Substitutions in a nanobody designed against a Lactobacillus PTS subunit IIB

The target was the PTS sugar transporter subunit IIB from Lactobacillus.

Target sequence: MAKVPSVFFICGNGLGSSLACQMEADDAFKEAGIDVNSNHDSISAAPSLNADVIVSASNFKSQFDNTQIDPHTQIVYLDNIVDKEEIKKKVLPIVKQIARK

Starting nanobody, numbered sequentially along the chain: QVQLVESGGGLVQAGGSLRLSCAASGFTSELIVMHWYRQAPGKEREWVAAIIWLFGETHYADSVKGRFTISRDNAKNTVYLQMNSLKPEDTAVYYCNVLYLDSSGITLRYWGQGTQVTVSS

The predicted pose of the binder on its target:
């Protein structure tokens, strides 16, 4: 049975960088034909999220290390948050595996 | 009508500089991300640089970091690519690309027609 993965994009201060990353990722998900429940938020919201995956930027890793995240949530770090090819390489395999559950 | 117009391409010697422009018009709401891509003959199109419109955050491919700078003029909805220390490997058609959220919440991507950059040895 297929599951629709829940993915949150936390790549900056909310609306700007995280939205841009989400929109590039949504284009990649559409291209791959996979349904994803995608959202974006700020890092301050991360402890309260019920997400399968959090996608963030590499330079935010230390902030996530200081934040209490559900241990079952997978966190994916991108070096370039608007590079669709990096998103496809790092994020698609994870969301496809979750969708197979 | 949404239009993207690139300019500033040309022939330059290795080590030289060029500045590309991409003017965007016809949008009814704010741009989200403007990109530069490039495509060399016989190769796939590759991402070069991006500027996220809100707050002006910039991102670069590893191959151009330290040599290329993306910037913007908000009043003109224009993005620039300053290309310094050019190498023959930078020879390509450079395309402007914009990611835009329309008033109905639909994500749209627009491409310009491209401008040729040729770097001679």
């Amino acid at each position: 049975m297929a599951k629709v993965p829940s993915v949150f994009f936390i790549c900056g201060n909310g609306l700007g960088s995280s939205l841009a990353c989400q929109m590039e990722a949504d284009d990649a998900f559409k291209e791959a034909g996979i349904d994803v429940n995608s959202n974006h938020d700020s890092i301050s919201a991360a402890p309260s999220l019920n997400a399968d995956v959090i996608v963030s930027a590499s330079n935010f890793k230390s902030q996530f290390d200081n934040t209490q995240i559900d241990p079952h949530t997978q966190i994916v770090y991108l070096d370039n948050i608007v590079d669709k090819e990096e998103i496809k390489k790092k994020v698609l395999p994870i969301v496809k595996q979750i969708a197979r559950k | 009508q949404v239009q993207l117009v690139e300019s500033g391409g040309g022939l330059v010697q290795a080590g030289g500089s060029l500045r590309l422009s991409c003017a965007a018009s016809g949008f009814t709401s704010e741009l989200i991300v403007m990109h530069w891509y490039r495509q060399a003959p016989g190769k796939e199109r590759e991402w070069v640089a991006a500027i996220i419109w809100l707050f002006g955050e910039t991102h670069y491919a590893d191959s151009v970091k330290g040599r290329f700078t993306i910037s913007r003029d908000n009043a003109k909805n224009t993005v620039y690519l300053q290309m310094n220390s050019l190498k023959p490997e930078d020879t390509a058609v450079y395309y402007c690309n914009v990611l835009y959220l329309d008033s109905s919440g639909i994500t749209l991507r627009y491409w310009g027609q491209g401008t040729q950059v040729t770097v001679s040895s």

All structures were modeled, so every effect on binding described here is a prediction rather than a measurement.

(1) The starting nanobody, the initial baseline, received V to A at position 33, L to I at position 54 and L to V at position 99. This variant was predicted to diminish binding greatly. Binder V33 had rested against target A20 and V82, binder L54 against target L15 and G16, and binder L99 against target M23 and E24. The variant could not be placed reliably on the target, perhaps because shortening two hydrophobic side chains left the interface underfilled.

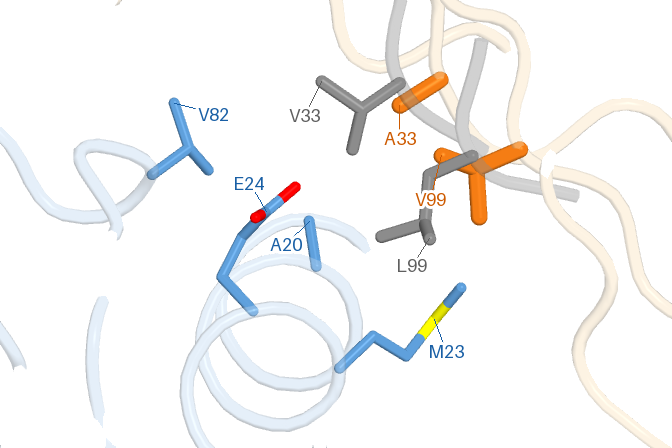
V to A at position 33 and L to V at position 99, with old side chains gray, new ones orange and target A20, M23, E24 and V82 blue. The close-ups each come from a single predicted structure, whose polar contacts are dashed; the text goes by what most predictions agree on, which may be fewer bonds.

(2) S to G at position 104 and T to Q at position 107 together outperformed the baseline in silico and were carried forward. In CDR3, binder T107 had simply leaned on target M23. The longer glutamine kept that contact and added hydrogen bonds to the M23 backbone and target D27. Position 104 made no lasting contact in either form, and binder L54 lost its packing against target G16. The new bonds may have helped, although neither substitution was tested alone.

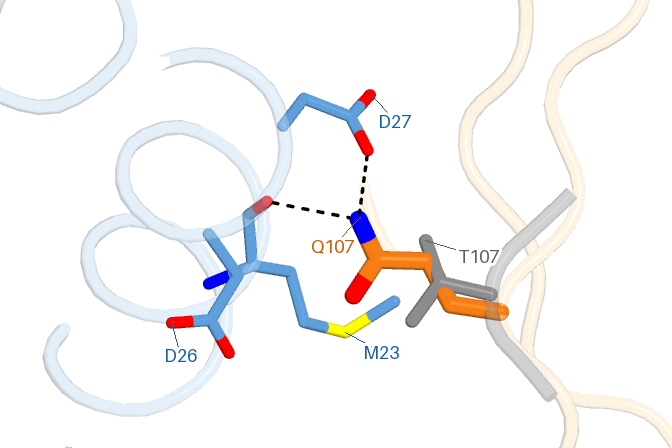
T to Q at position 107, beside target M23, D26 and D27.

(3) H to F at position 59 with Q to N at position 107 left predicted binding about the same, and the baseline was retained. Like histidine, binder F59 lay against the target loop at N80, I81 and V82. The shorter binder N107 still touched target M23 but lost the glutamine's hydrogen bonds. Either those bonds mattered little or the phenylalanine offset their loss.

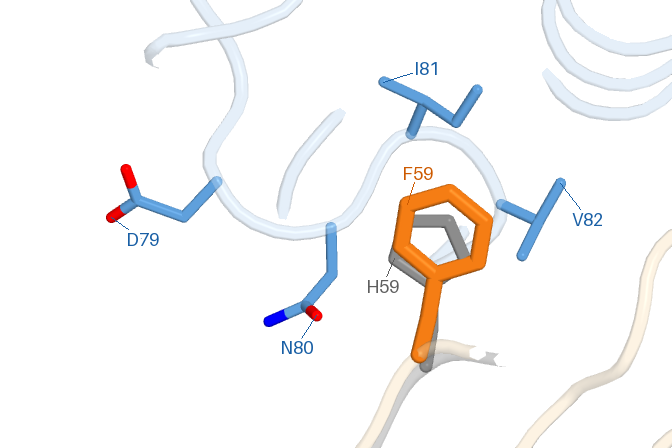
H to F at position 59, with target D79, N80, I81 and V82.

(4) A variant combining S to G at position 29, G to D at position 56 and E to D at position 57 underperformed in silico. Positions 29 and 56 had no persistent target contact before or after. Binder E57 had hydrogen-bonded to target S17, whereas D57 only grazed target S17 and I81. Aspartate preserved the charge but probably lacked the reach.

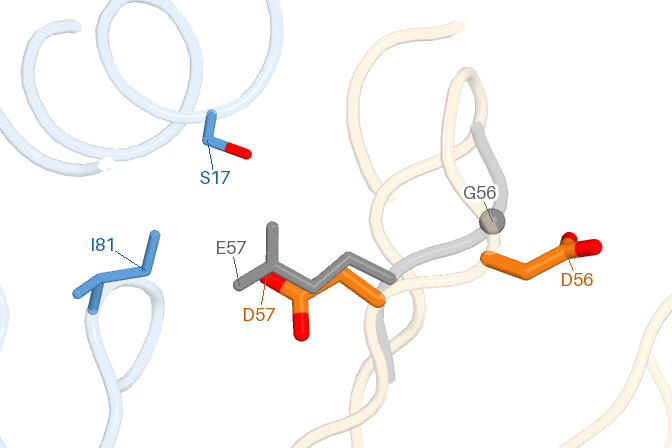
E to D at position 57 and G to D at position 56, with target S17 and I81.

(5) H to N at position 59, Y to I at position 100 and L to F at position 101 were together predicted to diminish binding sharply. Binder H59 had covered target N80, I81 and V82, while target M23 had been packed by binder L101 and brushed by binder Y100. No dependable model of the complex emerged, so the loss could not be traced to a particular contact.

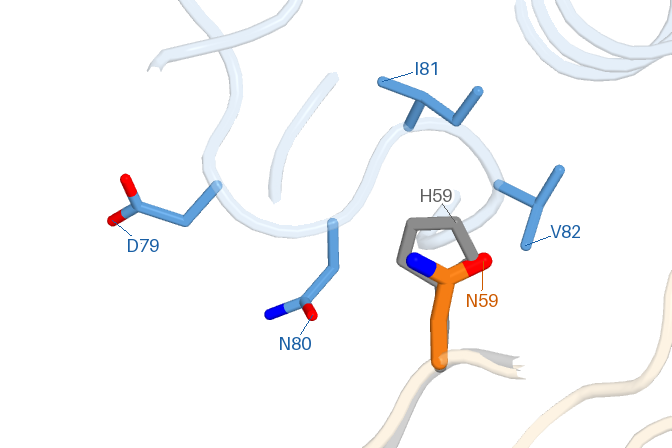
H to N at position 59, with the target loop from D79 to V82.

(6) S to G at position 29, F to N at position 55 and S to R at position 103 were predicted to boost binding, and this variant became the baseline. Binder F55 had made no sustained contact, but the small polar amide of N55 formed a hydrogen bond to target S17, already a partner of binder E57. Positions 29 and 103 remained out of steady contact, making the new bond a plausible but unisolated cause.

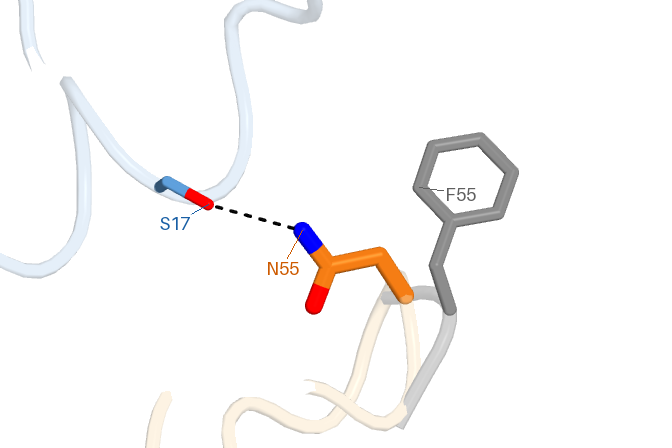
F to N at position 55, beside target S17.

(7) The combination of W to T at position 53, I to V at position 106 and L to Q at position 108 outperformed the baseline in silico and replaced it. None of these binder positions engaged the target consistently before or after, so the contacts did not explain the gain. All three substitutions reduced hydrophobic bulk in CDR2 or CDR3, which might have influenced how the loops sat.

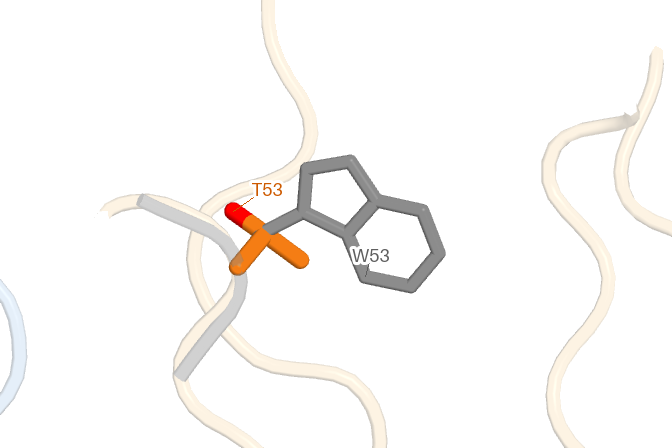
W to T at position 53, with no target residue near enough to be drawn.

(8) With V to A at position 33, E to H at position 57 and Y to I at position 100, the nanobody underperformed severely in silico. Its placement on the target was uncertain. In the baseline, binder V33 had met target A20 and V82, binder E57 had bonded to target S17, and binder Y100 had skimmed target M23. Disturbing a hydrophobic contact and a polar one together may have been responsible.

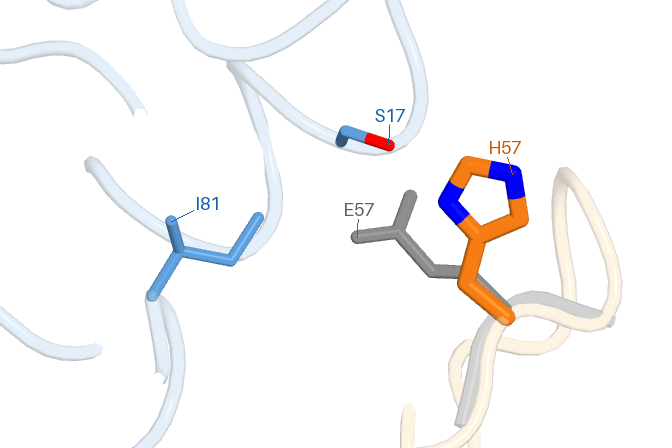
E to H at position 57, with the variant superimposed on the baseline pose near target S17 and I81.

(9) L to F at position 54 plus Q to G at position 108 was predicted to diminish binding. Binder F54 sat against target G16 as leucine had, gaining no partner from its added size. Position 108 had no stable contact in either form, but neighboring binder Q107 lost its hydrogen bond to target D27. Glycine may have loosened that stretch of CDR3.

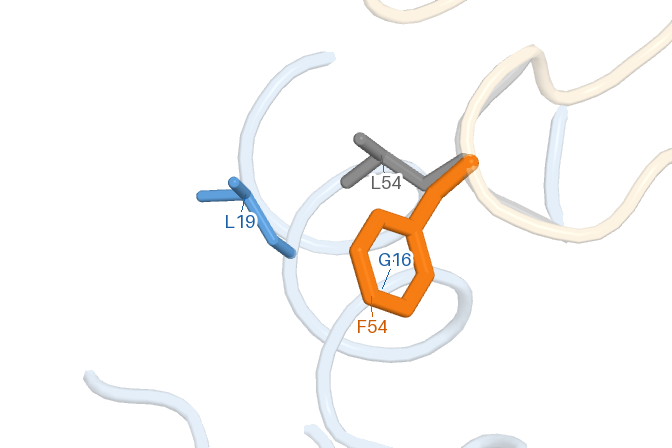
L to F at position 54, with target G16 and L19.

(10) Pairing L to S at position 101 with R to Y at position 109 gave a variant that underperformed in silico. The small polar serine scarcely reached target M23, which leucine had packed against. Binder Y109 contacted target E24 and D27 and hydrogen-bonded to E24, but, being neutral, could not reproduce arginine's salt bridges to these acids. Binder V33 also lost its packing with target A20, and binder Q107 its bond to target D27. Both poorer packing and lost charge pairing probably contributed.

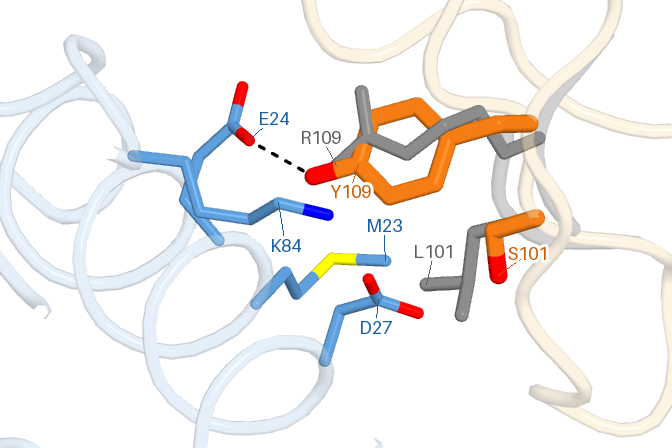
R to Y at position 109 and L to S at position 101, with target M23, E24, D27 and K84.

(11) L to F at position 54, L to F at position 99 and L to M at position 101 were predicted to diminish binding substantially. Each new residue kept its predecessor's partners, and binder F99 extended beyond target M23 and E24 to D27. However, binder Q107 lost its hydrogen bonds to target M23 and D27. The larger ring at position 99 may have crowded CDR3 against this helix.

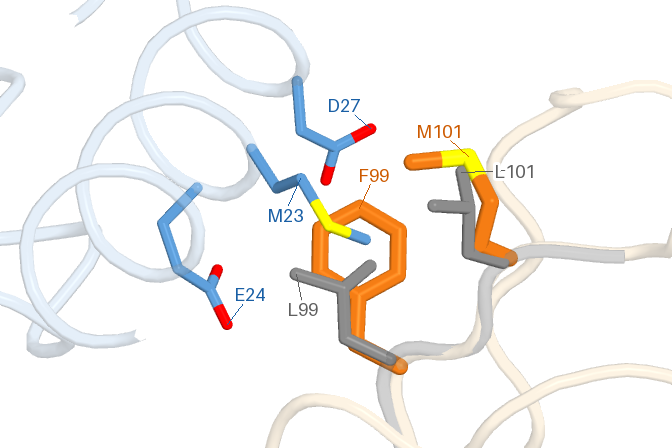
L to F at position 99 and L to M at position 101, with target M23, E24 and D27.

(12) The variant carrying I to F at position 52 and R to N at position 109 underperformed by a wide margin in silico. No credible bound arrangement was obtained. Binder I52 had nestled among target S17, A20, I81 and V82, where a ring may have fitted poorly. The short, neutral asparagine also could not supply the salt bridges that binder R109 had made with target E24 and D27.

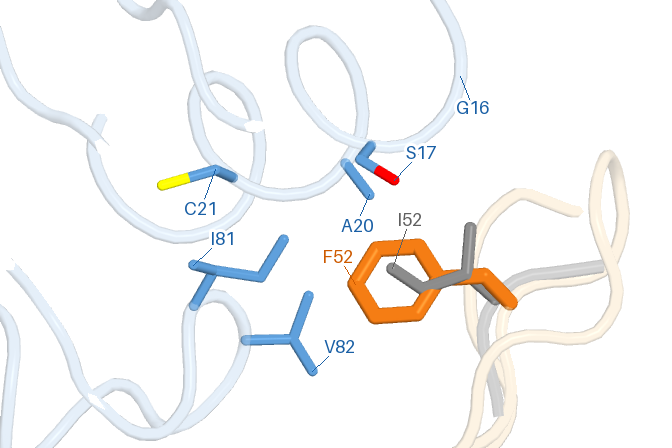
I to F at position 52, with the variant overlaid on the baseline pose near target S17, A20, I81 and V82.

(13) I to V at position 32, A to N at position 50 and I to L at position 52 were predicted to diminish binding greatly. The variant's position on the target was unresolved. Binder I32 had contacted target A20 and M23, and binder A50 had lightly touched target V82. A polar amide beside that valine, or altered branching at position 52, could have spoiled a close hydrophobic fit.

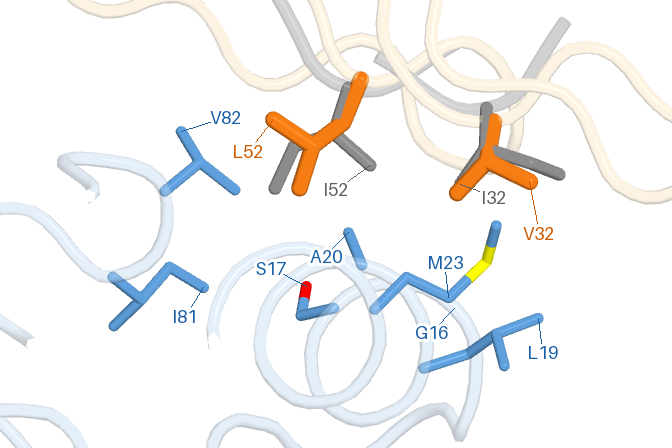
I to L at position 52 and I to V at position 32, with target residues including A20, M23, I81 and V82.

(14) Combining I to Y at position 52, L to G at position 99 and L to I at position 101 produced a variant that underperformed heavily in silico. It yielded no trustworthy pose. Tyrosine may have been too bulky for the space between the target's helix and loop, while glycine removed the side chain that had covered target M23 and E24.

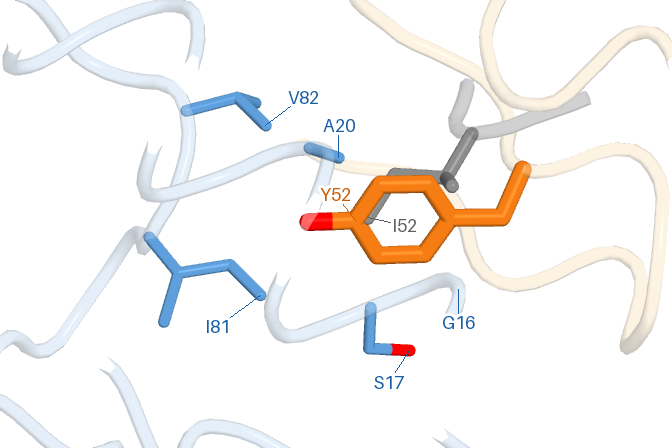
I to Y at position 52, with target G16, S17, A20, I81 and V82.

(15) I to R at position 32, E to G at position 57 and L to M at position 101 were predicted to diminish binding strongly. Binder R32 and M101 still met target M23, but the charged arginine no longer packed against target A20, and binder G57 could not keep the bond to target S17. Although binder A50 gained packing with target V82, binder I52 and H59 lost target I81 and N80, respectively, suggesting a shift along the target loop.

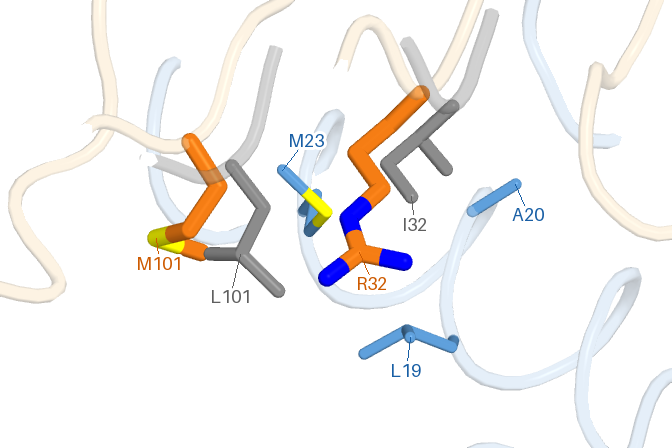
I to R at position 32 and L to M at position 101, with target L19, A20 and M23.

(16) A variant with I to V at position 32, V to A at position 33 and L to W at position 99 greatly underperformed in silico. Binder V32 added target L19, and binder W99 added packing with target D27 and a hydrogen bond to target E24. Binder A33, however, lost target V82 and hardly reached target A20. Binder I52 exchanged target I81 and V82 for G16, binder W47 picked up target V82, and binder H59 lost a hydrogen bond to target N80. The added contacts apparently could not compensate for the disrupted central packing.

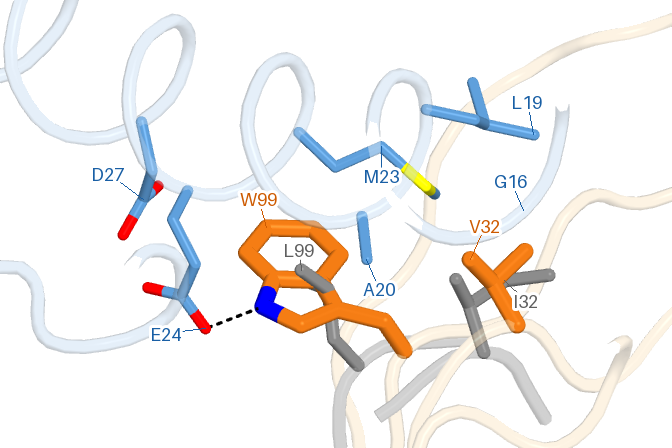
I to V at position 32 and L to W at position 99, with target residues including L19, A20, M23, E24 and D27.

(17) H to M at position 35 together with E to Y at position 57 was predicted to diminish binding severely. Binder H35 had hydrogen-bonded to target E24 and packed against target V82, whereas methionine only brushed both. Binder Y57 likewise replaced the bond to target S17 with a glancing contact. Packing was gained elsewhere with target G16, L19 and V82, but binder I52 lost target I81 and binder H59 lost target N80. The original hydrogen bonds may have helped keep the surfaces aligned.

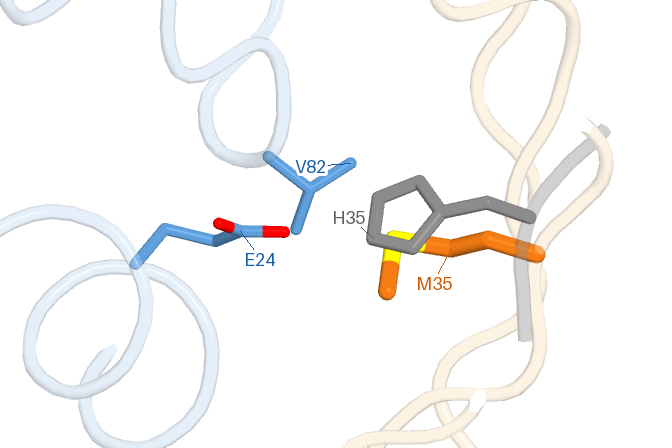
H to M at position 35, beside target E24 and V82.

(18) L to F at position 54, N to L at position 55 and H to T at position 59 together fell far short of the baseline in silico. Binder F54 retained target G16, but nonpolar binder L55 gave up the hydrogen bond to target S17. Binder T59 still bonded to target N80 yet lacked the ring's packing across N80, I81 and V82. Either loss could have contributed.

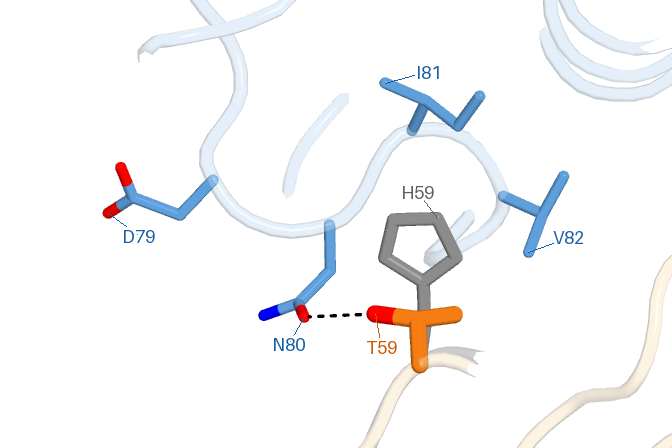
H to T at position 59, with target D79, N80, I81 and V82.

The best design overall was variant 7, which also carried the substitutions of variants 2 and 6. It far outperformed the starting nanobody in silico, and its interface was modeled with confidence.

Final sequence: QVQLVESGGGLVQAGGSLRLSCAASGFTGELIVMHWYRQAPGKEREWVAAIITLNGETHYADSVKGRFTISRDNAKNTVYLQMNSLKPEDTAVYYCNVLYLDRGGVQQRYWGQGTQVTVSS

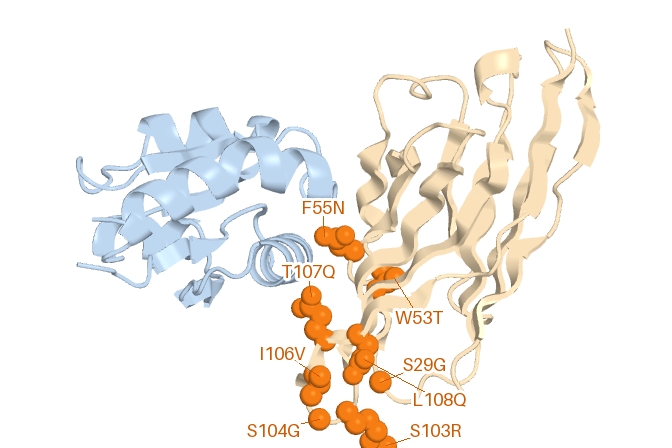
The final complex, with the target pale blue, the binder pale orange and side chains that differ from the start shown as orange spheres.

Overall, the predictions favored closely fitted aliphatic side chains over target A20, M23, I81 and V82, supplied by binder I32, V33, I52, L99 and L101. Beside these, binder L54 met target G16 and framework residue W47 met target N80 and D83. A ring at binder position 59, histidine or phenylalanine, appeared to suit the target loop.

Around this center, the models favored polar partners with suitable reach and charge: binder N55 and E57 for target S17, binder H35 for target E24, and positively charged binder R109 for target E24 and D27. Binder Q107 bonded to target M23 and D27, although asparagine there was tolerated alongside binder F59.

Because substitutions were always combined, these preferences remained inferences. The predictions argued against shrinking binder positions 33 or 99, placing aromatic rings at 52 or 99, neutralizing 109, or removing the hydrogen bonds at 35, 55 and 57. They favored leaving the hydrophobic center intact while adding polar contacts at its rim and trimming hydrophobic loop residues that did not engage the target.